The starting design is a small helical minibinder of 83 residues, and it sits against one face of the target, an actinomycete protein annotated as a dimethyladenosine transferase; the sequence used may be only one domain of it. The structures and the binding effects described here are all computed, not measured, and they could be wrong.

Target sequence: MRAISVSRDIVATPRQIFAVLRDPARHAELDGSGMLRGRPQGPSPLGPGDRFSMGMVQGRIAYRSVNVVVEYEKDRLIAWETWGEFRGRRLVGGQRWRYELTGTDGTDSTDGTDGTEGGGTTRVTHTYDWSRARLPRLIIELPGYPRRMGPAMTTTLERLASAVRD
Starting design: MSEDDDEELEAIVRRIRRSGELSLEGVYEFLRAIVRKHGLSDEEFERYLDEDDALDNYIKNNLSPKDFRIFIRIFRPPANGSN

The modelled interface has three parts. At one edge, the backbone of the binder's Leu22 hydrogen-bonds with the backbone of the target's Arg60 and Ala62, while Leu24 packs among the target's Tyr63, Gly84, Glu85, Phe86 and Leu91. In the middle, acidic binder residues face target arginines: Glu46 and Asp50 pair with Arg89, Asp52 with Arg134, and Asp53 with Arg137. On the far side, the binder's last helix lays Phe71, Ile72 and Phe75 against the target's Leu138, Leu142, Ile61 and Ile139. This is the first working design.

Owing to phenylalanine in place of Leu24 and glutamine in place of Asp50, the complex is predicted to weaken sharply. The working design is unchanged. Leu24 fills a mostly greasy pocket and Asp50 pairs with the target's Arg89, but the model gives no reliable placement for either new side chain. Glutamine has no charge to offer Arg89, which may contribute; the two swaps can't be separated.

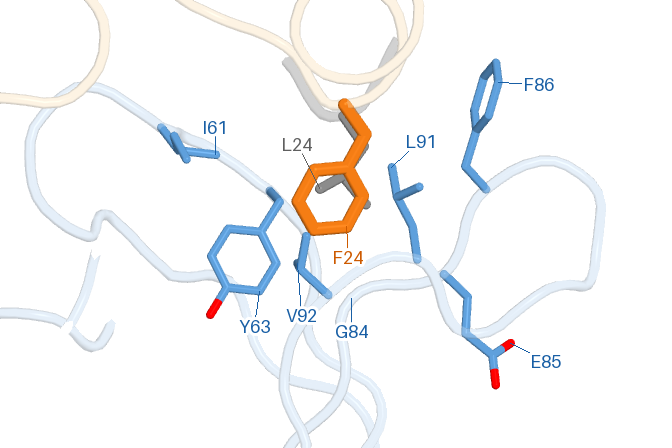
Phenylalanine in place of Leu24, with the old side chain gray, the new one orange, and the target's Ile61, Tyr63, Gly84, Glu85, Phe86, Leu91 and Val92 blue. The close-ups each come from a single predicted structure, whose polar contacts are dashed; some don't hold up in repeat predictions, and the text doesn't count them.

Glutamate in place of Ile74 and valine in place of Phe75 render the binder far less potent at binding the target, by prediction, so the mutant is dropped. In the working design, the backbone of Ile74 hydrogen-bonds to the target's Arg60, and Phe75 packs on Ile61 and Ile139. Glu74 keeps no lasting contact, Val75 only grazes Val92 and Ile139, and the whole pose shifts. A likely reason is that valine is too small to replace the phenylalanine's greasy surface, though the charged Glu74 may share the blame.

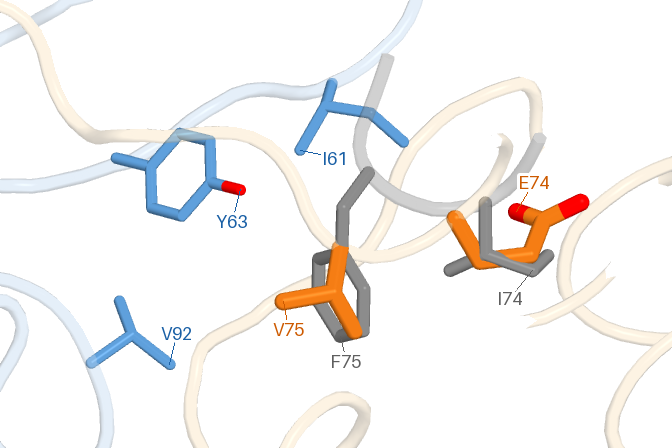
Valine in place of Phe75 and glutamate in place of Ile74, with the old binder laid onto the new pose and the target's Ile61, Tyr63 and Val92 drawn.

For this binder, glutamate in place of Asp50 together with asparagine in place of Pro77 is predicted to be binding-neutral, and the working design stays as it was. Asp50's salt bridge with the target's Arg89 gives way to light touches on Arg89 and Arg134. Pro77 leaves Tyr145, and Asn77 merely brushes Gly59. The pose moves and Asp52 loses its salt bridge with Arg134. Those losses would suggest a weaker complex, so the contacts don't explain the even result.

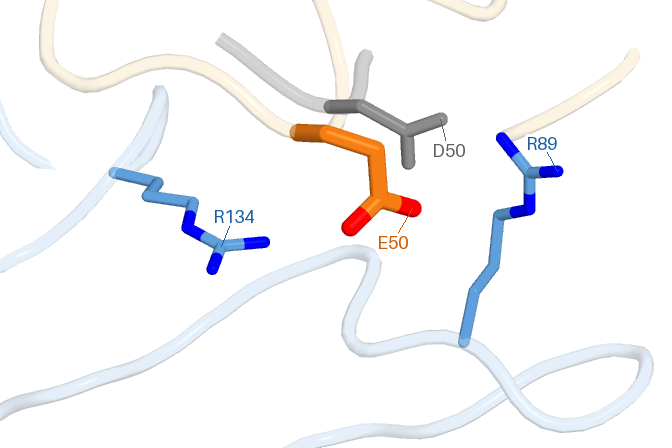
Glutamate in place of Asp50, shown with the target's Arg89 and Arg134.

Note re tryptophan in place of Leu24 and tyrosine in place of Asp50: predicted affinity for the target weakens, and neither swap is kept. Trp24 packs on the target's Ile61, Tyr63, Gly84 and Val92 but gives up Glu85, Phe86 and Leu91. Tyr50 trades the salt bridge with Arg89 for packing on Arg134. The pose shifts, and Glu46 loses its own salt bridge with Arg89. The larger tryptophan may simply not fit where leucine did, but Tyr50 changes things too.

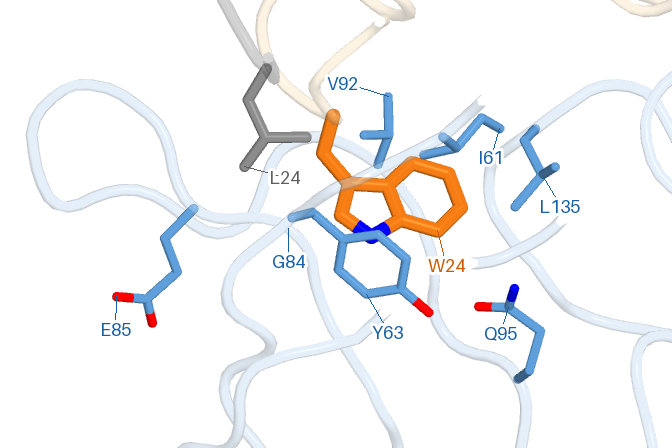
Tryptophan in place of Leu24, shown with the target's Ile61, Tyr63, Gly84, Glu85, Val92, Gln95 and Leu135.

Owing to histidine in place of Glu21 and glutamate in place of Asp56, the complex is predicted to strengthen, and this mutant becomes the working design. Glu21 only grazes the target, whereas His21 packs on Arg60 and Ala62. Asp56 likewise has only light contact; Glu56 packs on Leu135, Arg137 and Leu138, forms a salt bridge with Arg137, and its side chain hydrogen-bonds to the backbone of Arg137 and Leu138. Glutamate's extra length, with the charge kept, probably helps it reach. In exchange, Asp52 and Asp53 lose their salt bridges with Arg134 and Arg137. The share owed to each swap is unknown.

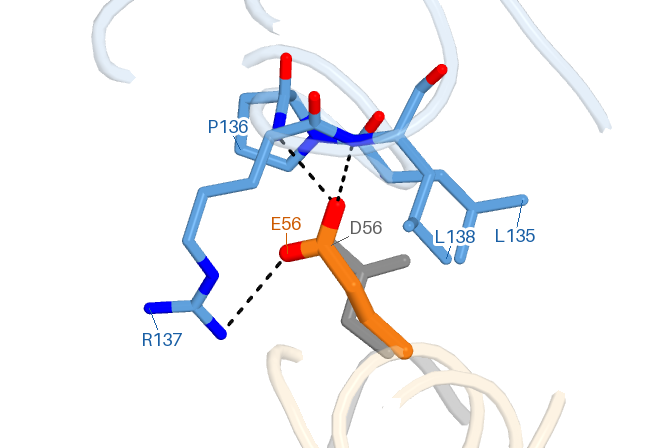
Glutamate in place of Asp56, shown with the target's Leu135, Pro136, Arg137 and Leu138.

Glutamate in place of Asp52 and glutamate in place of Lys60 render the binder more potent still at binding the target, again by prediction, and both are carried forward. Lys60 sits close to the target's Arg137, positive beside positive. Glu60 instead forms a salt bridge with Arg137 and packs on it and Leu138. At position 52, a backbone hydrogen bond to Arg134 fades to a light touch. The reversal of charge at 60 is the plausible source of the gain, though the swaps are not tested apart.

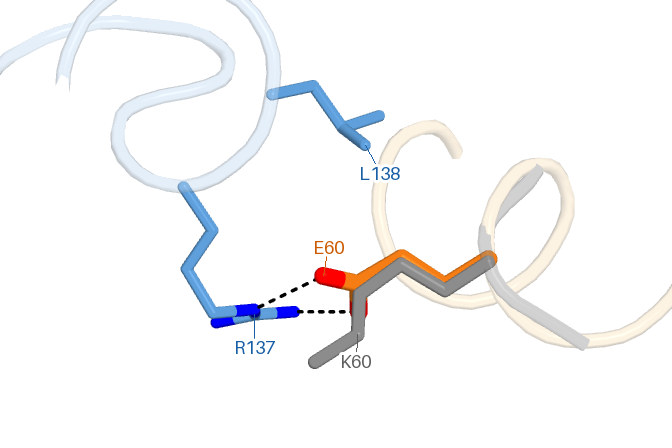
Glutamate in place of Lys60, shown with the target's Arg137 and Leu138.

For this binder, arginine in place of Leu31, methionine in place of Asn57 and leucine in place of Ile74 are together predicted to hinder binding badly. The working design stands. Leu31 hardly touches the target's Leu135, while Arg31 gains a side-chain hydrogen bond to the backbone of Leu91. Met57 loses the hydrogen bond Asn57 makes with Arg137, as expected of a side chain without a polar group. Leu74 loses a backbone pairing with Arg60 and most of its packing on Ile61. Which loss matters most is open.

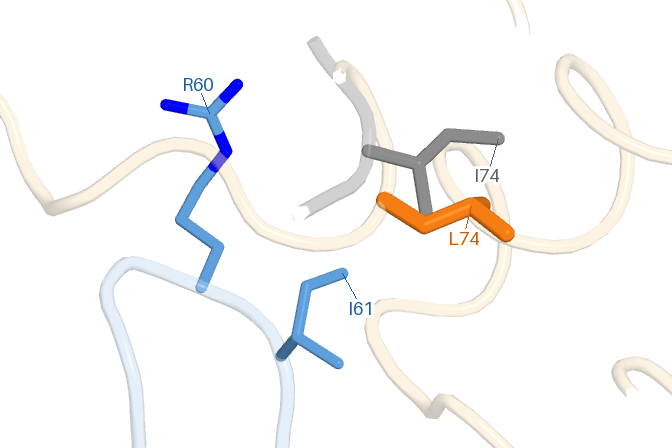
Leucine in place of Ile74, shown with the target's Arg60 and Ile61.

Note re tyrosine in place of Leu55 and leucine in place of Glu56: predicted affinity for the target weakens, so the working design keeps its Leu55 and Glu56. Tyr55 does well locally, packing on the target's Arg134 and Leu135 and hydrogen-bonding through its side chain to the backbone of Leu91. Leu56 still packs on Arg134 and Leu135 but drops the salt bridge and hydrogen bonds at Arg137 and Leu138. An uncharged leucine can't answer Arg137, which probably costs more than Tyr55 returns.

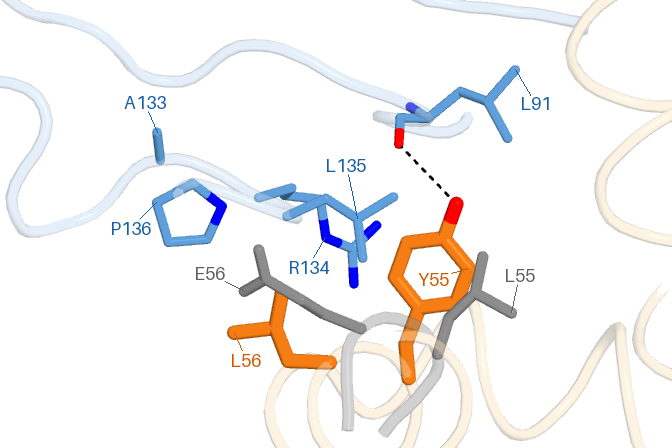
Leucine in place of Glu56 and tyrosine in place of Leu55, with the old binder laid onto the new pose and the target's Leu91, Ala133, Arg134, Leu135 and Pro136 drawn.

Owing to alanine in place of Leu31 and asparagine in place of Glu60, the complex is predicted to weaken greatly, and the mutant goes no further. Leu31 has little contact to lose. Glu60 has more: its salt bridge with the target's Arg137 and its packing there and on Leu138 shrink to a light touch from Asn60, which carries no charge. The pose also shifts, and the edge around Leu22 and Arg60 rearranges. The missing charge is a reasonable suspect, not a proven one.

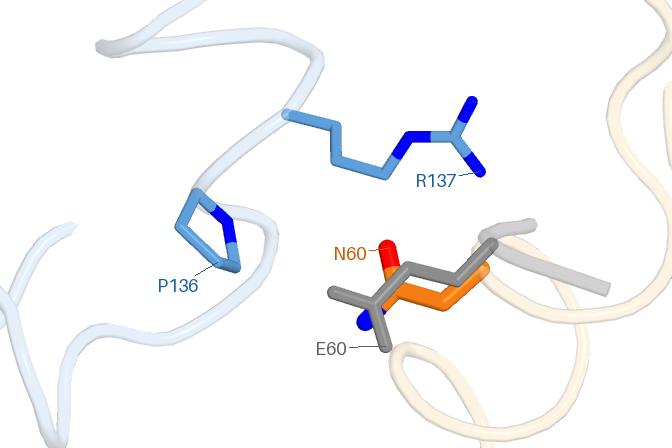
Asparagine in place of Glu60, with the old binder laid onto the new pose and the target's Pro136 and Arg137 drawn.

Leucine in place of Glu25, leucine in place of Val27 and glutamine in place of Pro77 render the binder less potent at binding the target, the model predicts, and none is adopted. Leu25 still packs on the target's Phe86, and Leu27 adds Leu91 and Val92 to Ile61. Gln77 keeps Tyr145 but loses Pro143 and Arg148. Away from the swaps, Glu56 loses its salt bridge with Arg137, which may outweigh the added greasy contact.

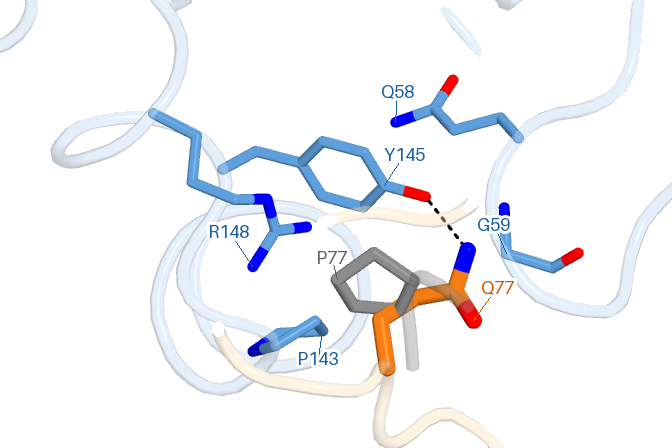
Glutamine in place of Pro77, shown with the target's Gln58, Gly59, Pro143, Tyr145 and Arg148.

For this binder, lysine in place of Gly20, isoleucine in place of Leu24 and asparagine in place of Leu31 are predicted to be binding-neutral as a set, and the working design is retained. Lys20 brushes the target's Arg60 much as Gly20 does. Ile24 stays in the pocket, packing on Tyr63, Gly84, Phe86 and Leu91. Asn31 loses only a slight touch on Leu135. Isoleucine is about leucine's size and just as greasy, which fits the even result.

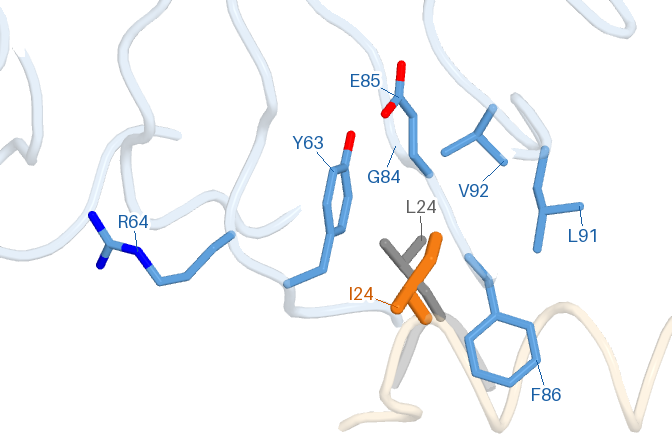
Isoleucine in place of Leu24, shown with the target's Tyr63, Arg64, Gly84, Glu85, Phe86, Leu91 and Val92.

Note re tyrosine in place of His21 and valine in place of Ile74: predicted affinity for the target stays about as it is, and the working design does not change. Tyr21 keeps the packing on Arg60 and Ala62 and adds Val57. Val74 gives up its packing on Ile61 but keeps the backbone hydrogen bond with Arg60. Both aromatic rings seem to suit position 21, and the small gain there may offset the small loss at 74.

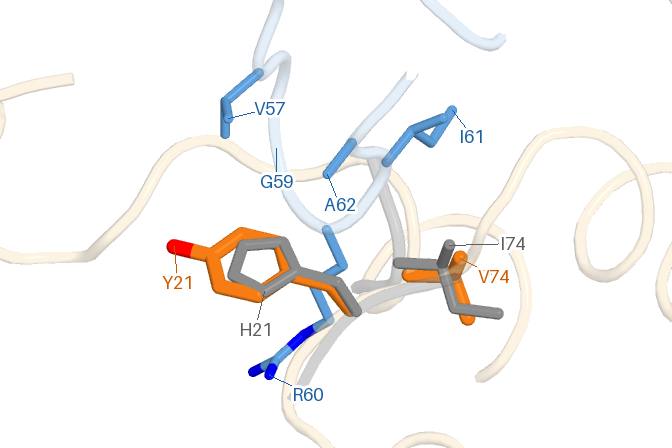
Tyrosine in place of His21 and valine in place of Ile74, shown with the target's Val57, Gly59, Arg60, Ile61 and Ala62.

Owing to lysine in place of Leu22, asparagine in place of Leu49 and leucine in place of Phe75, the complex is predicted to weaken severely, and the mutant is set aside. Lys22 keeps its backbone pairing with the target's Arg60 but not with Ala62. Asn49 keeps its backbone hydrogen bond to Arg134 but no longer packs on Arg89. Leu75 holds Ile139 yet loses Ile61 and a backbone hydrogen bond to Tyr145. Leucine offers less surface than phenylalanine, a likely part of the loss, but three swaps share it.

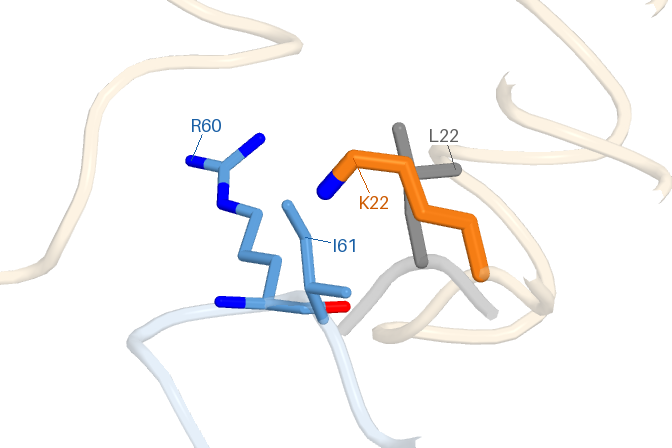
Lysine in place of Leu22, shown with the target's Arg60 and Ile61.

Arginine in place of Glu25 and lysine in place of Glu56 render the binder far less potent at binding the target, by prediction, leaving the working design in place. Arg25 still packs on the target's Phe86. Lys56 packs only on Pro136, and everything Glu56 does at Arg137 and Leu138 is gone. A positive side chain near Arg137 should be repelled, so Lys56 is the likelier culprit.

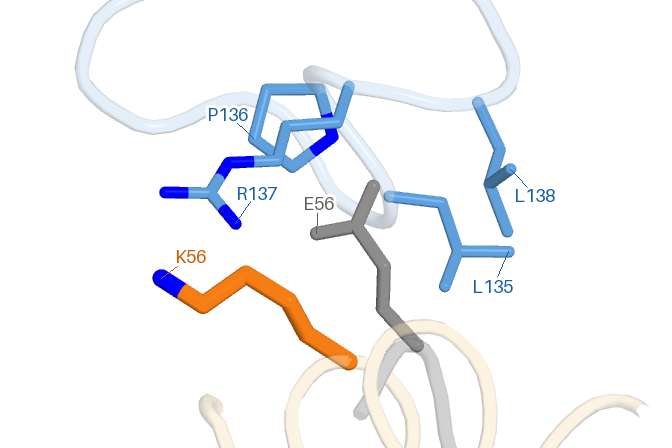
Lysine in place of Glu56, shown with the target's Leu135, Pro136, Arg137 and Leu138.

For this binder, tryptophan in place of Asp50, alanine in place of Glu52 and leucine in place of Arg76 are together predicted to help binding, and all three join the working design. Asp50's salt bridge with the target's Arg89 is replaced by Trp50 packing on Arg89, Arg90 and Leu91. Ala52 touches Arg134 as lightly as Glu52 does, and Leu76 settles on Pro143. Glu46 loses its salt bridge with Arg89. Tryptophan's broad aromatic surface may more than repay the lost charge pairs, but the credit is shared.

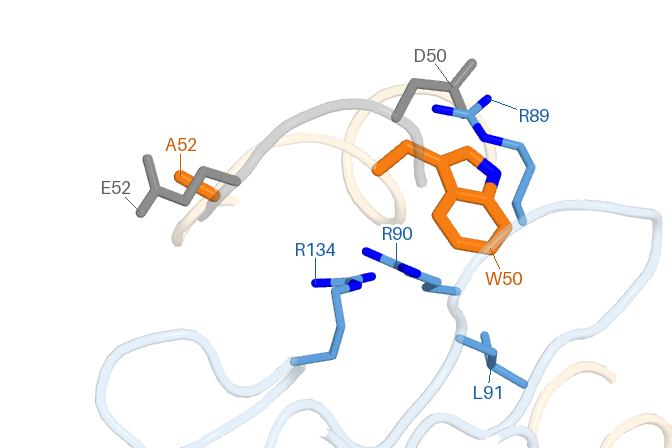
Tryptophan in place of Asp50 and alanine in place of Glu52, shown with the target's Arg89, Arg90, Leu91 and Arg134.

Note re glutamate in place of His21 and aspartate in place of Trp50: predicted affinity for the target weakens drastically, and the working design holds. Glu21 only skims Ile61 and Ala62, losing the packing on Arg60. Asp50 regains the salt bridge with Arg89 but loses Arg90 and Leu91. The pose shifts, and Glu56 loses part of its hold on Arg137. The smaller Asp50 covers less of the target, which may matter, though His21 goes at the same time.

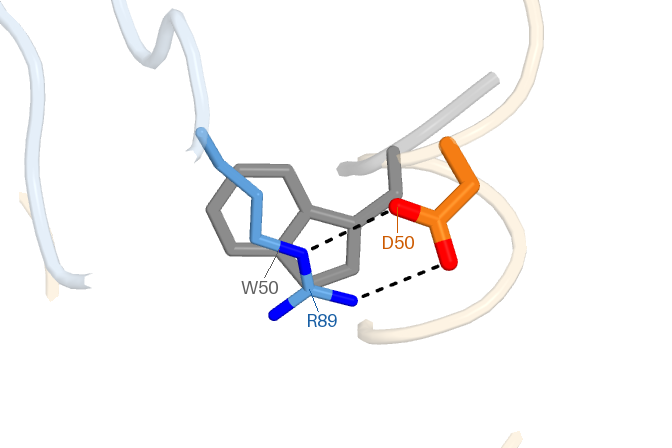
Aspartate in place of Trp50, with the old binder laid onto the new pose and the target's Arg89 drawn.

The overall best is therefore the working design with His21, Trp50, Ala52, Glu56, Glu60 and Leu76, predicted to bind far better than the starting design.

Final design: MSEDDDEELEAIVRRIRRSGHLSLEGVYEFLRAIVRKHGLSDEEFERYLWEADALENYIENNLSPKDFRIFIRIFLPPANGSN

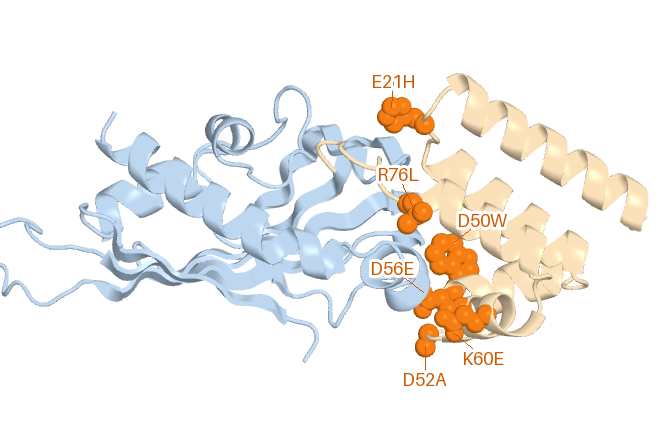
The whole final complex, target pale blue and binder pale orange, with the side chains that differ from the start as orange spheres.

What this target wants, as far as the predictions go, is greasy contact at both ends and negative charge at Arg137. They favor glutamate at 56 and 60; leucine or lysine at 56 and asparagine at 60 all appear in weaker mutants, always alongside another swap. Position 24 wants a mid-sized greasy side chain: leucine or isoleucine serves, while phenylalanine and tryptophan come with losses that position 50 may share. At 50, tryptophan over Arg89, Arg90 and Leu91 looks best, though it is never tested alone. At 21, histidine or tyrosine is favored over glutamate.

On the last helix, keep Phe75, since valine and leucine there both accompany large losses, and keep isoleucine or valine at 74 rather than glutamate or leucine. Position 31 seems to matter little, as asparagine is tolerated there. Positions 22, 25, 27, 49, 57 and 77 remain unsettled, because their swaps come only in company. Above all, avoid placing positive charge beside Arg137, or giving up the greasy packing on Ile61 and Ile139.